Interviewer: A loop tyrosine sits amid the site where this nanobody meets its target, 6-carboxytetrahydropterin synthase from Caudoviricetes.

The target is: MKKIWVTFRKAGFHRYPAAGTQGLEDVAYLAHPHRHLFHFKVAIEVFHDDREIEFHQFLNFLEAAVALNGLDYKSCEMIADDIAKIVAEKYPALYRTLEVEVSEDGECGVHAIYGISNGEVFG

The starting nanobody is: QVQLVESGGGLVQAGGSLRLSCAASGSTFNPIFQGWYRQAPGKQRELVAAIFSNKRRNYADSVKGRFTISRDNAKNTVYLQMNSLKPGDTAVYYCNLDALVGSDLGRYWGQGTQVTVSS

The two are predicted to dock like this:
Amino acid sequence: MKKIWVTFRKAGFHRYPAAGTQGLEDVAYLAHPHRHLFHFKVAIEVFHDDREIEFHQFLNFLEAAVALNGLDYKSCEMIADDIAKIVAEKYPALYRTLEVEVSEDGECGVHAIYGISNGEVFG
Amino acid sequence: QVQLVESGGGLVQAGGSLRLSCAASGSTFNPIFQGWYRQAPGKQRELVAAIFSNKRRNYADSVKGRFTISRDNAKNTVYLQMNSLKPGDTAVYYCNLDALVGSDLGRYWGQGTQVTVSS
């Protein structure tokens, strides 16, 4: 199995409305808007060795899609799911695997693996 | 971990039918994908039939309407019913299972079963 991958960064605002409630008192400051530089790594399975998916086109598509879809007030998990849905619709195939990493400031984040098929996401 | 065993291949005349079976054994997962691939000599392996965790099924255009994938959860077995077989369907057929194990993808293959369609 081969995957191509791209990385990019985008600033966004984050807020966790449940912060400061029972069990989350030590992160109450997360209930207010705060700025992050989000780091992305997206890897998609390819079936041909000769640029089945051109990775500059993949990068440009993802940066545009994230800009349009927005990051504000979403968890890293929610952002990863949004990316998976967008990719599943853009790159139709009977089945491919997709990996998405979304990080706040490179310090913490999510690593998610999906199966994707013609606009549907599994995982 | 997971072992996949294909059966049901063989020689059949054009227009005939075969049913392939893929029995899974070993540690159980909730697979995100199970499918049948085929590879003819000198050609790339291609996905021909897929069944997903939500029970949706997809087929390659070359087999659509002729092949049917199904799953028997009680037997941990996936089937490929192949009807109206053509000489172009001659290939080794492989079953595949993908499952998530923590943050990793487990991808499992059978050894393959030969299907030969004579004209």

How do they fit together?

Designer: Numbering sequentially along each chain, that tyrosine is the target's Tyr95, contacted by the binder's Phe33 in CDR1, Phe52 in CDR2 and Asp98 in CDR3. The target also offers hydrophobic Ile113 and Phe122, and acidic Glu45 and Glu120. Every structure and outcome here is computed, not measured.

Interviewer: Hypothetically, would F33M make binding worse or better?

Designer: Better, by prediction, so it becomes the baseline, the design we build on. Both side chains rest against the target's Tyr95. Flexible methionine may fit that ring more comfortably, though the contacts show no difference.

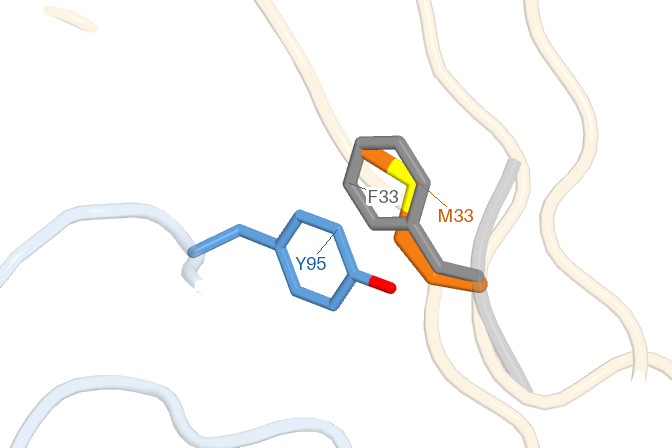
F33M is shown with the old side chain gray, the new one orange and the target's Tyr95 blue. Each close-up shows one of several predicted models, with close polar atoms joined by dashes; the text goes by what most predictions agree on, which may be fewer bonds.

Interviewer: Would ordering S53T/R56K/R107V give me a better binder?

Designer: No, it is predicted to be worse. In CDR3, Arg107 lies against the target's Met1 and forms a salt bridge with Glu45; short, uncharged valine loses the bridge and hardly reaches Met1. Both CDR2 mutations preserve their contacts, so R107V is the likeliest cause, though it isn't isolated.

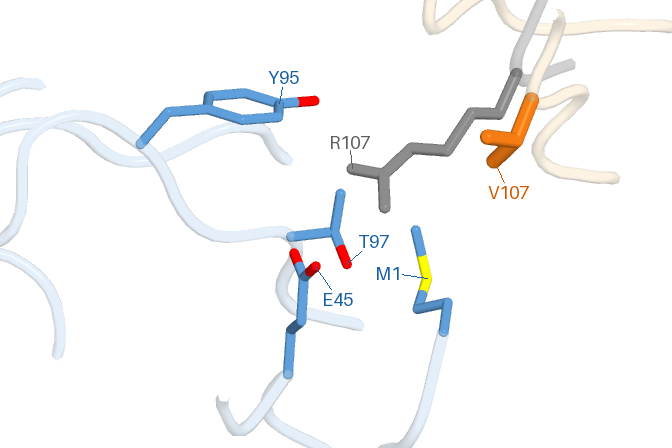
R107V is shown with the target's Met1, Glu45, Tyr95 and Thr97.

Interviewer: Does N58T improve, impair or maintain binding?

Designer: It is expected to maintain it. This CDR2 position trades a hydrogen bond to the target's Ser117 for one to Asn118, apparently an even exchange, while the binder's Leu105 gains contact with the target's Met1. The baseline keeps Asn58.

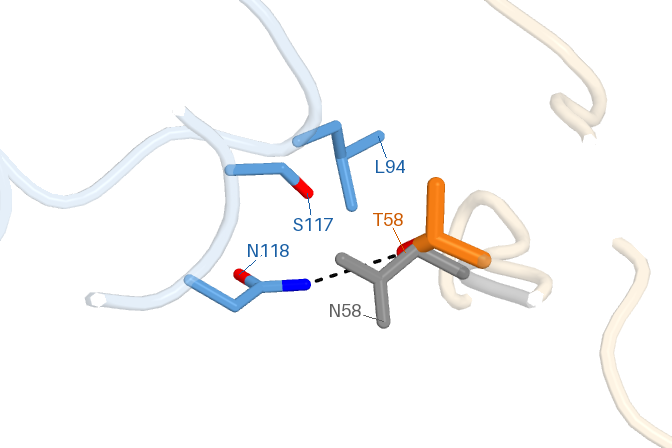
N58T is shown with the target's Leu94, Ser117 and Asn118.

Interviewer: Would D104E make binding worse or better?

Designer: Neither, as modelled, so it isn't kept. Either acid at this CDR3 position only grazes the target's Ile113, and the extra length finds no new partner.

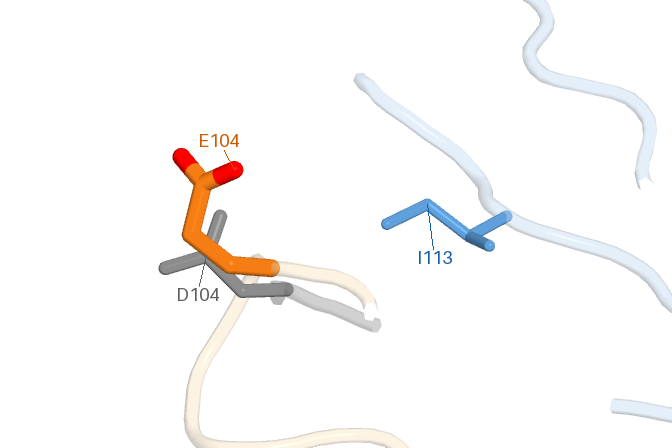
D104E is shown beside the target's Ile113.

Interviewer: Would S53N/D98E/D104E give me a better binder?

Designer: No, the prediction is far worse. The contacts don't explain it: Glu98 still touches and hydrogen-bonds to the target's Tyr95, and the other two remain peripheral. Since D104E alone is neutral, suspicion falls on S53N or D98E. A longer acid might fit poorly beside the tyrosine.

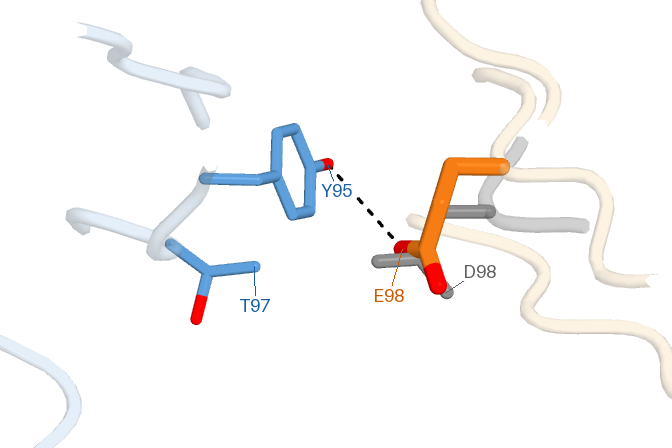
D98E is shown with the target's Tyr95 and Thr97.

Interviewer: What is your estimate for M33F/D98Y/R107K?

Designer: It greatly impairs predicted binding. In the baseline, Met33 and Asp98 meet the target's Tyr95, and Arg107 pairs with its Glu45. This design can't be placed reliably, so its contacts are unknown. A bulky tyrosine at 98 may crowd the site, but I can't separate the mutations.

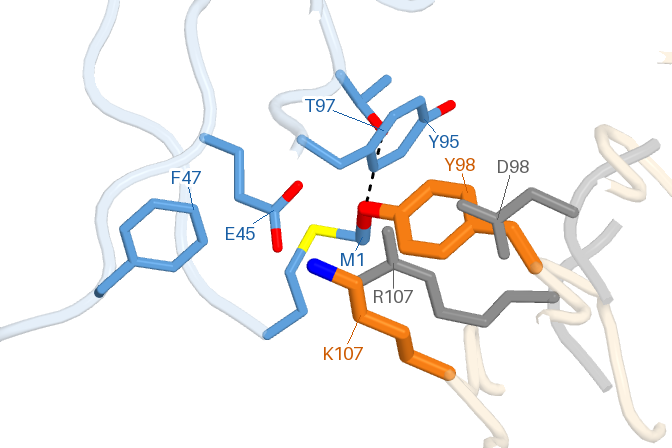
D98Y/R107K is shown with the target's Met1, Glu45, Phe47, Tyr95 and Thr97.

Interviewer: Hypothetically, is I32L/N58E/L100I worse or better?

Designer: Better, by prediction, and it becomes the baseline. In CDR1, Leu32 keeps contact with the target's Phe122 and also reaches Tyr114 and Gly115. In CDR3, Ile100 still sits against the target's Ile113, while Leu105 picks up its Met1. Glu58 gives up the hydrogen bond to the target's Ser117, and Arg56 loses its salt bridge to Glu120. Leucine's broader packing at 32 plausibly outweighs those polar losses, but the gain belongs to the three mutations together.

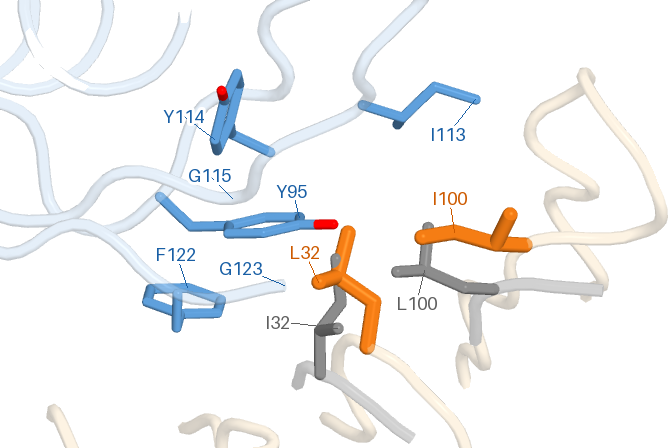
I32L/L100I is shown with target residues including Ile113, Tyr114, Gly115 and Phe122.

Interviewer: Would ordering S103G improve on that?

Designer: No, expect an equivalent binder, so Ser103 stays. Its backbone hydrogen bond to the target's His111 disappears, and glycine merely brushes Ile113. That CDR3 bond seems to contribute little.

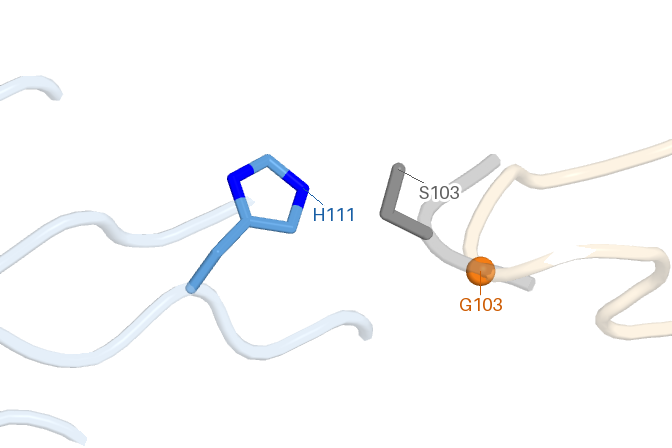
S103G is shown beside the target's His111.

Interviewer: Does E58F/D98F/S103W improve, impair or maintain binding?

Designer: It is predicted to impair it severely. Large aromatics replace three polar residues, including Asp98, whose hydrogen bond to the target's Tyr95 a phenylalanine side chain cannot make. No trustworthy arrangement of the complex emerges, so blaming that loss is only an inference.

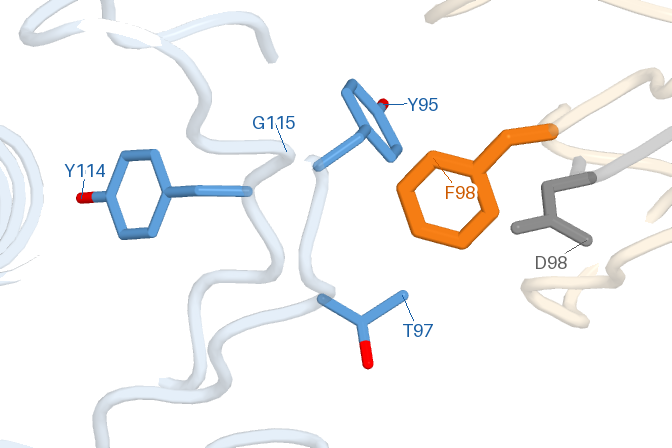
D98F is shown with the target's Tyr95, Thr97, Tyr114 and Gly115.

Interviewer: Would D98N alone be worse or better?

Designer: Far worse, as computed. Asn98 still lies against the target's Tyr95, but the hydrogen bond is gone. The binder's Leu32 and Leu105 also lose the target's Gly115 and Met1, respectively, and Arg56 regaining its salt bridge doesn't compensate. Asparagine is nearly the size of aspartate, which suggests that the charged carboxylate, a strong acceptor for a tyrosine hydroxyl, is what matters.

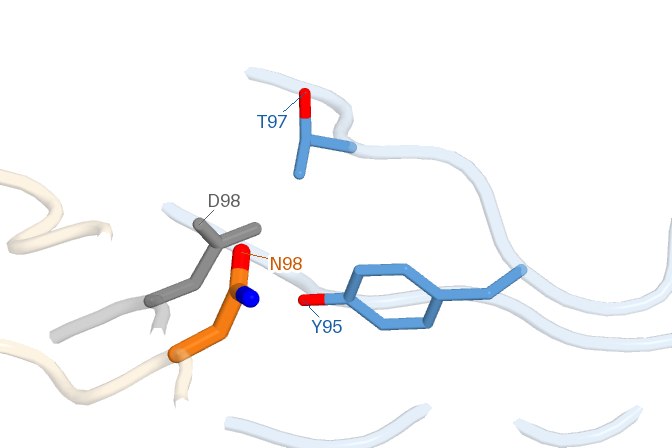
D98N is shown with the target's Tyr95 and Thr97.

Interviewer: Would D104R give me a better binder?

Designer: No, a predicted equivalent, and the baseline stands. Arginine skims the target's Ile113 just as aspartate does. Tolerance of a reversed charge suggests this side chain mostly faces solvent.

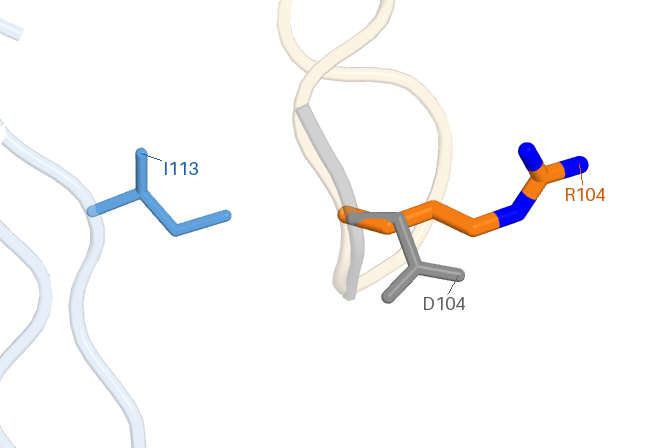
D104R is shown beside the target's Ile113.

Interviewer: Estimate the effect of F52E/R56Q/D104Y.

Designer: It impairs modelled binding. The binder's Phe52 nestles against the target's Tyr95, Ser117 and Phe122; glutamate keeps Phe122 and hydrogen-bonds to Ser117, but leaves Tyr95. Gln56 and Glu58 form hydrogen bonds to the target's Glu120 and Asn118, respectively, and Tyr104 stays peripheral. Placing a charge among aromatic rings may cost more than those bonds repay, although F52E isn't isolated.

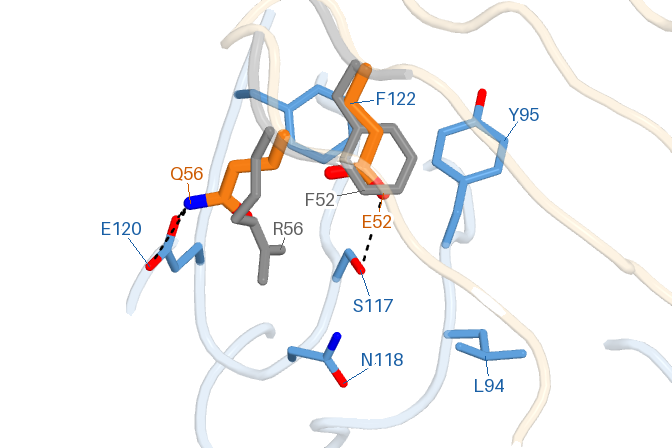
F52E/R56Q is shown with target residues including Tyr95, Ser117, Glu120 and Phe122.

Interviewer: Would L32F/S53F/R56N make binding worse or better?

Designer: Far worse, by prediction, and the contacts offer no clear reason. Phe32 meets the same target residues as leucine, Phe53 leans more fully on the target's Phe122 than serine does, and Asn56 hydrogen-bonds to its Glu120. Two added rings might overcrowd the space around Phe122.

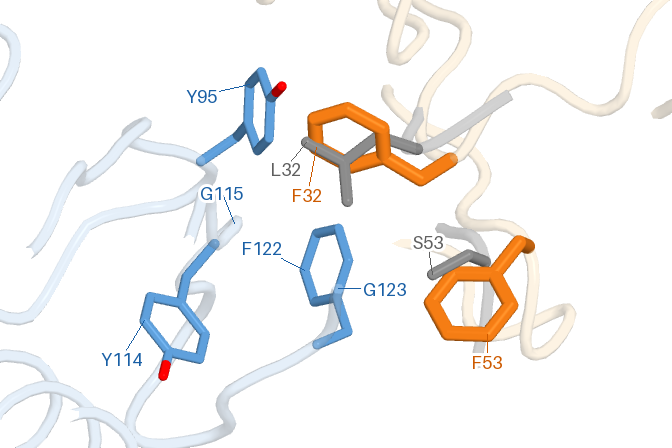
L32F/S53F is shown with target residues including Tyr114, Gly115, Phe122 and Gly123.

Interviewer: Would ordering F52T/R56K/D104R get me a better binder?

Designer: No, it is modelled as equivalent and isn't adopted. Thr52 keeps only the target's Phe122, but Lys56 forms a salt bridge with its Glu120, and Glu58 hydrogen-bonds to its Ser117 and Asn118. Arg104 stays at the margin. The polar gains may offset the lost packing, so a ring at 52 looks dispensable in this combination.

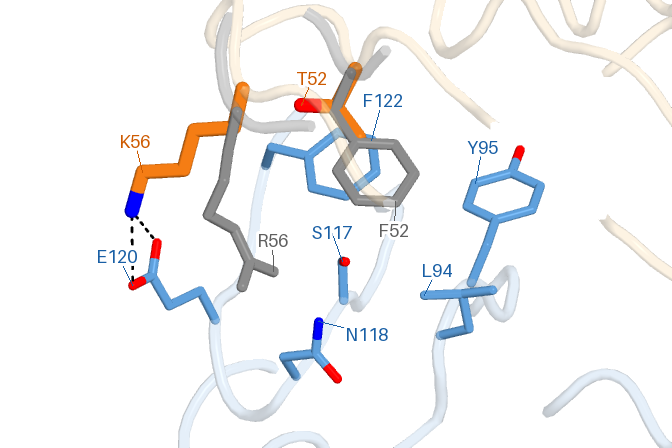
F52T/R56K is shown with target residues including Tyr95, Ser117, Asn118, Glu120 and Phe122.

Interviewer: Does D98L/S103T/R107Y improve, impair or maintain binding?

Designer: It is expected to impair it greatly. Leucine cannot supply Asp98's hydrogen bond to the target's Tyr95, nor tyrosine Arg107's salt bridge to Glu45. Both losses could matter, but the binder's placement is too uncertain to read new contacts.

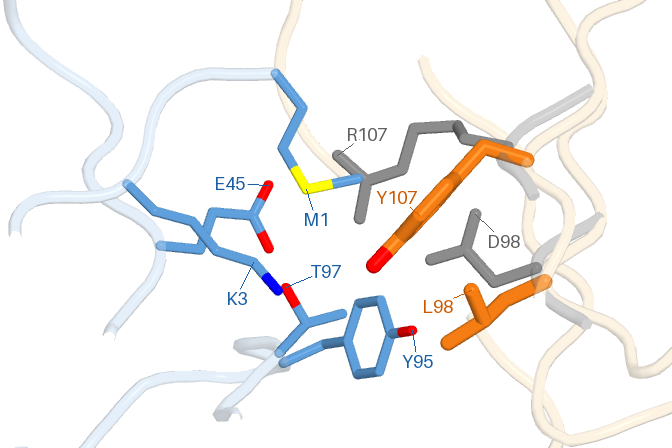
D98L/R107Y is laid onto the baseline's pose, with the target's Met1, Lys3, Glu45, Tyr95 and Thr97.

Interviewer: Which design comes out best overall?

Designer: The one carrying I32L/F33M/N58E/L100I. It is predicted to bind better than the start, with moderate confidence in the modelled interface.

Its sequence is: QVQLVESGGGLVQAGGSLRLSCAASGSTFNPLMQGWYRQAPGKQRELVAAIFSNKRREYADSVKGRFTISRDNAKNTVYLQMNSLKPGDTAVYYCNLDAIVGSDLGRYWGQGTQVTVSS

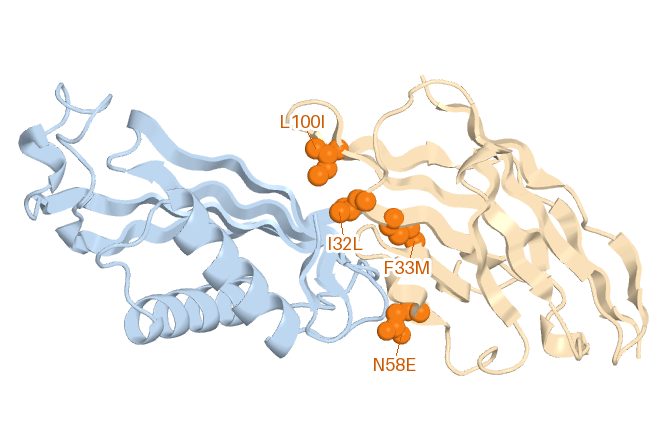
The final complex is shown with the target pale blue, the binder pale orange and the I32L/F33M/N58E/L100I side chains as orange spheres.

Interviewer: So what does this target want from a binder?

Designer: Above all, the predictions favor aspartate at binder position 98, hydrogen-bonded to the target's Tyr95. Every design replacing it fares far worse, even with asparagine as the only change. They also favor hydrophobic packing nearby: methionine at 33 against Tyr95 and, on evidence from a combined design, leucine at 32 against Tyr114, Gly115 and Phe122, with an aliphatic side chain at 100 on Ile113.

Arginine at 107, paired with the target's Glu45, and a small serine at 53 look worth keeping, though neither is changed alone. Position 52 takes phenylalanine, or threonine alongside other mutations, while 58 and 104 tolerate varied polar side chains. The predictions argue against losing the short acid at 98 and, less firmly, against an acid at 52 or bulky rings at 32 and 53 together.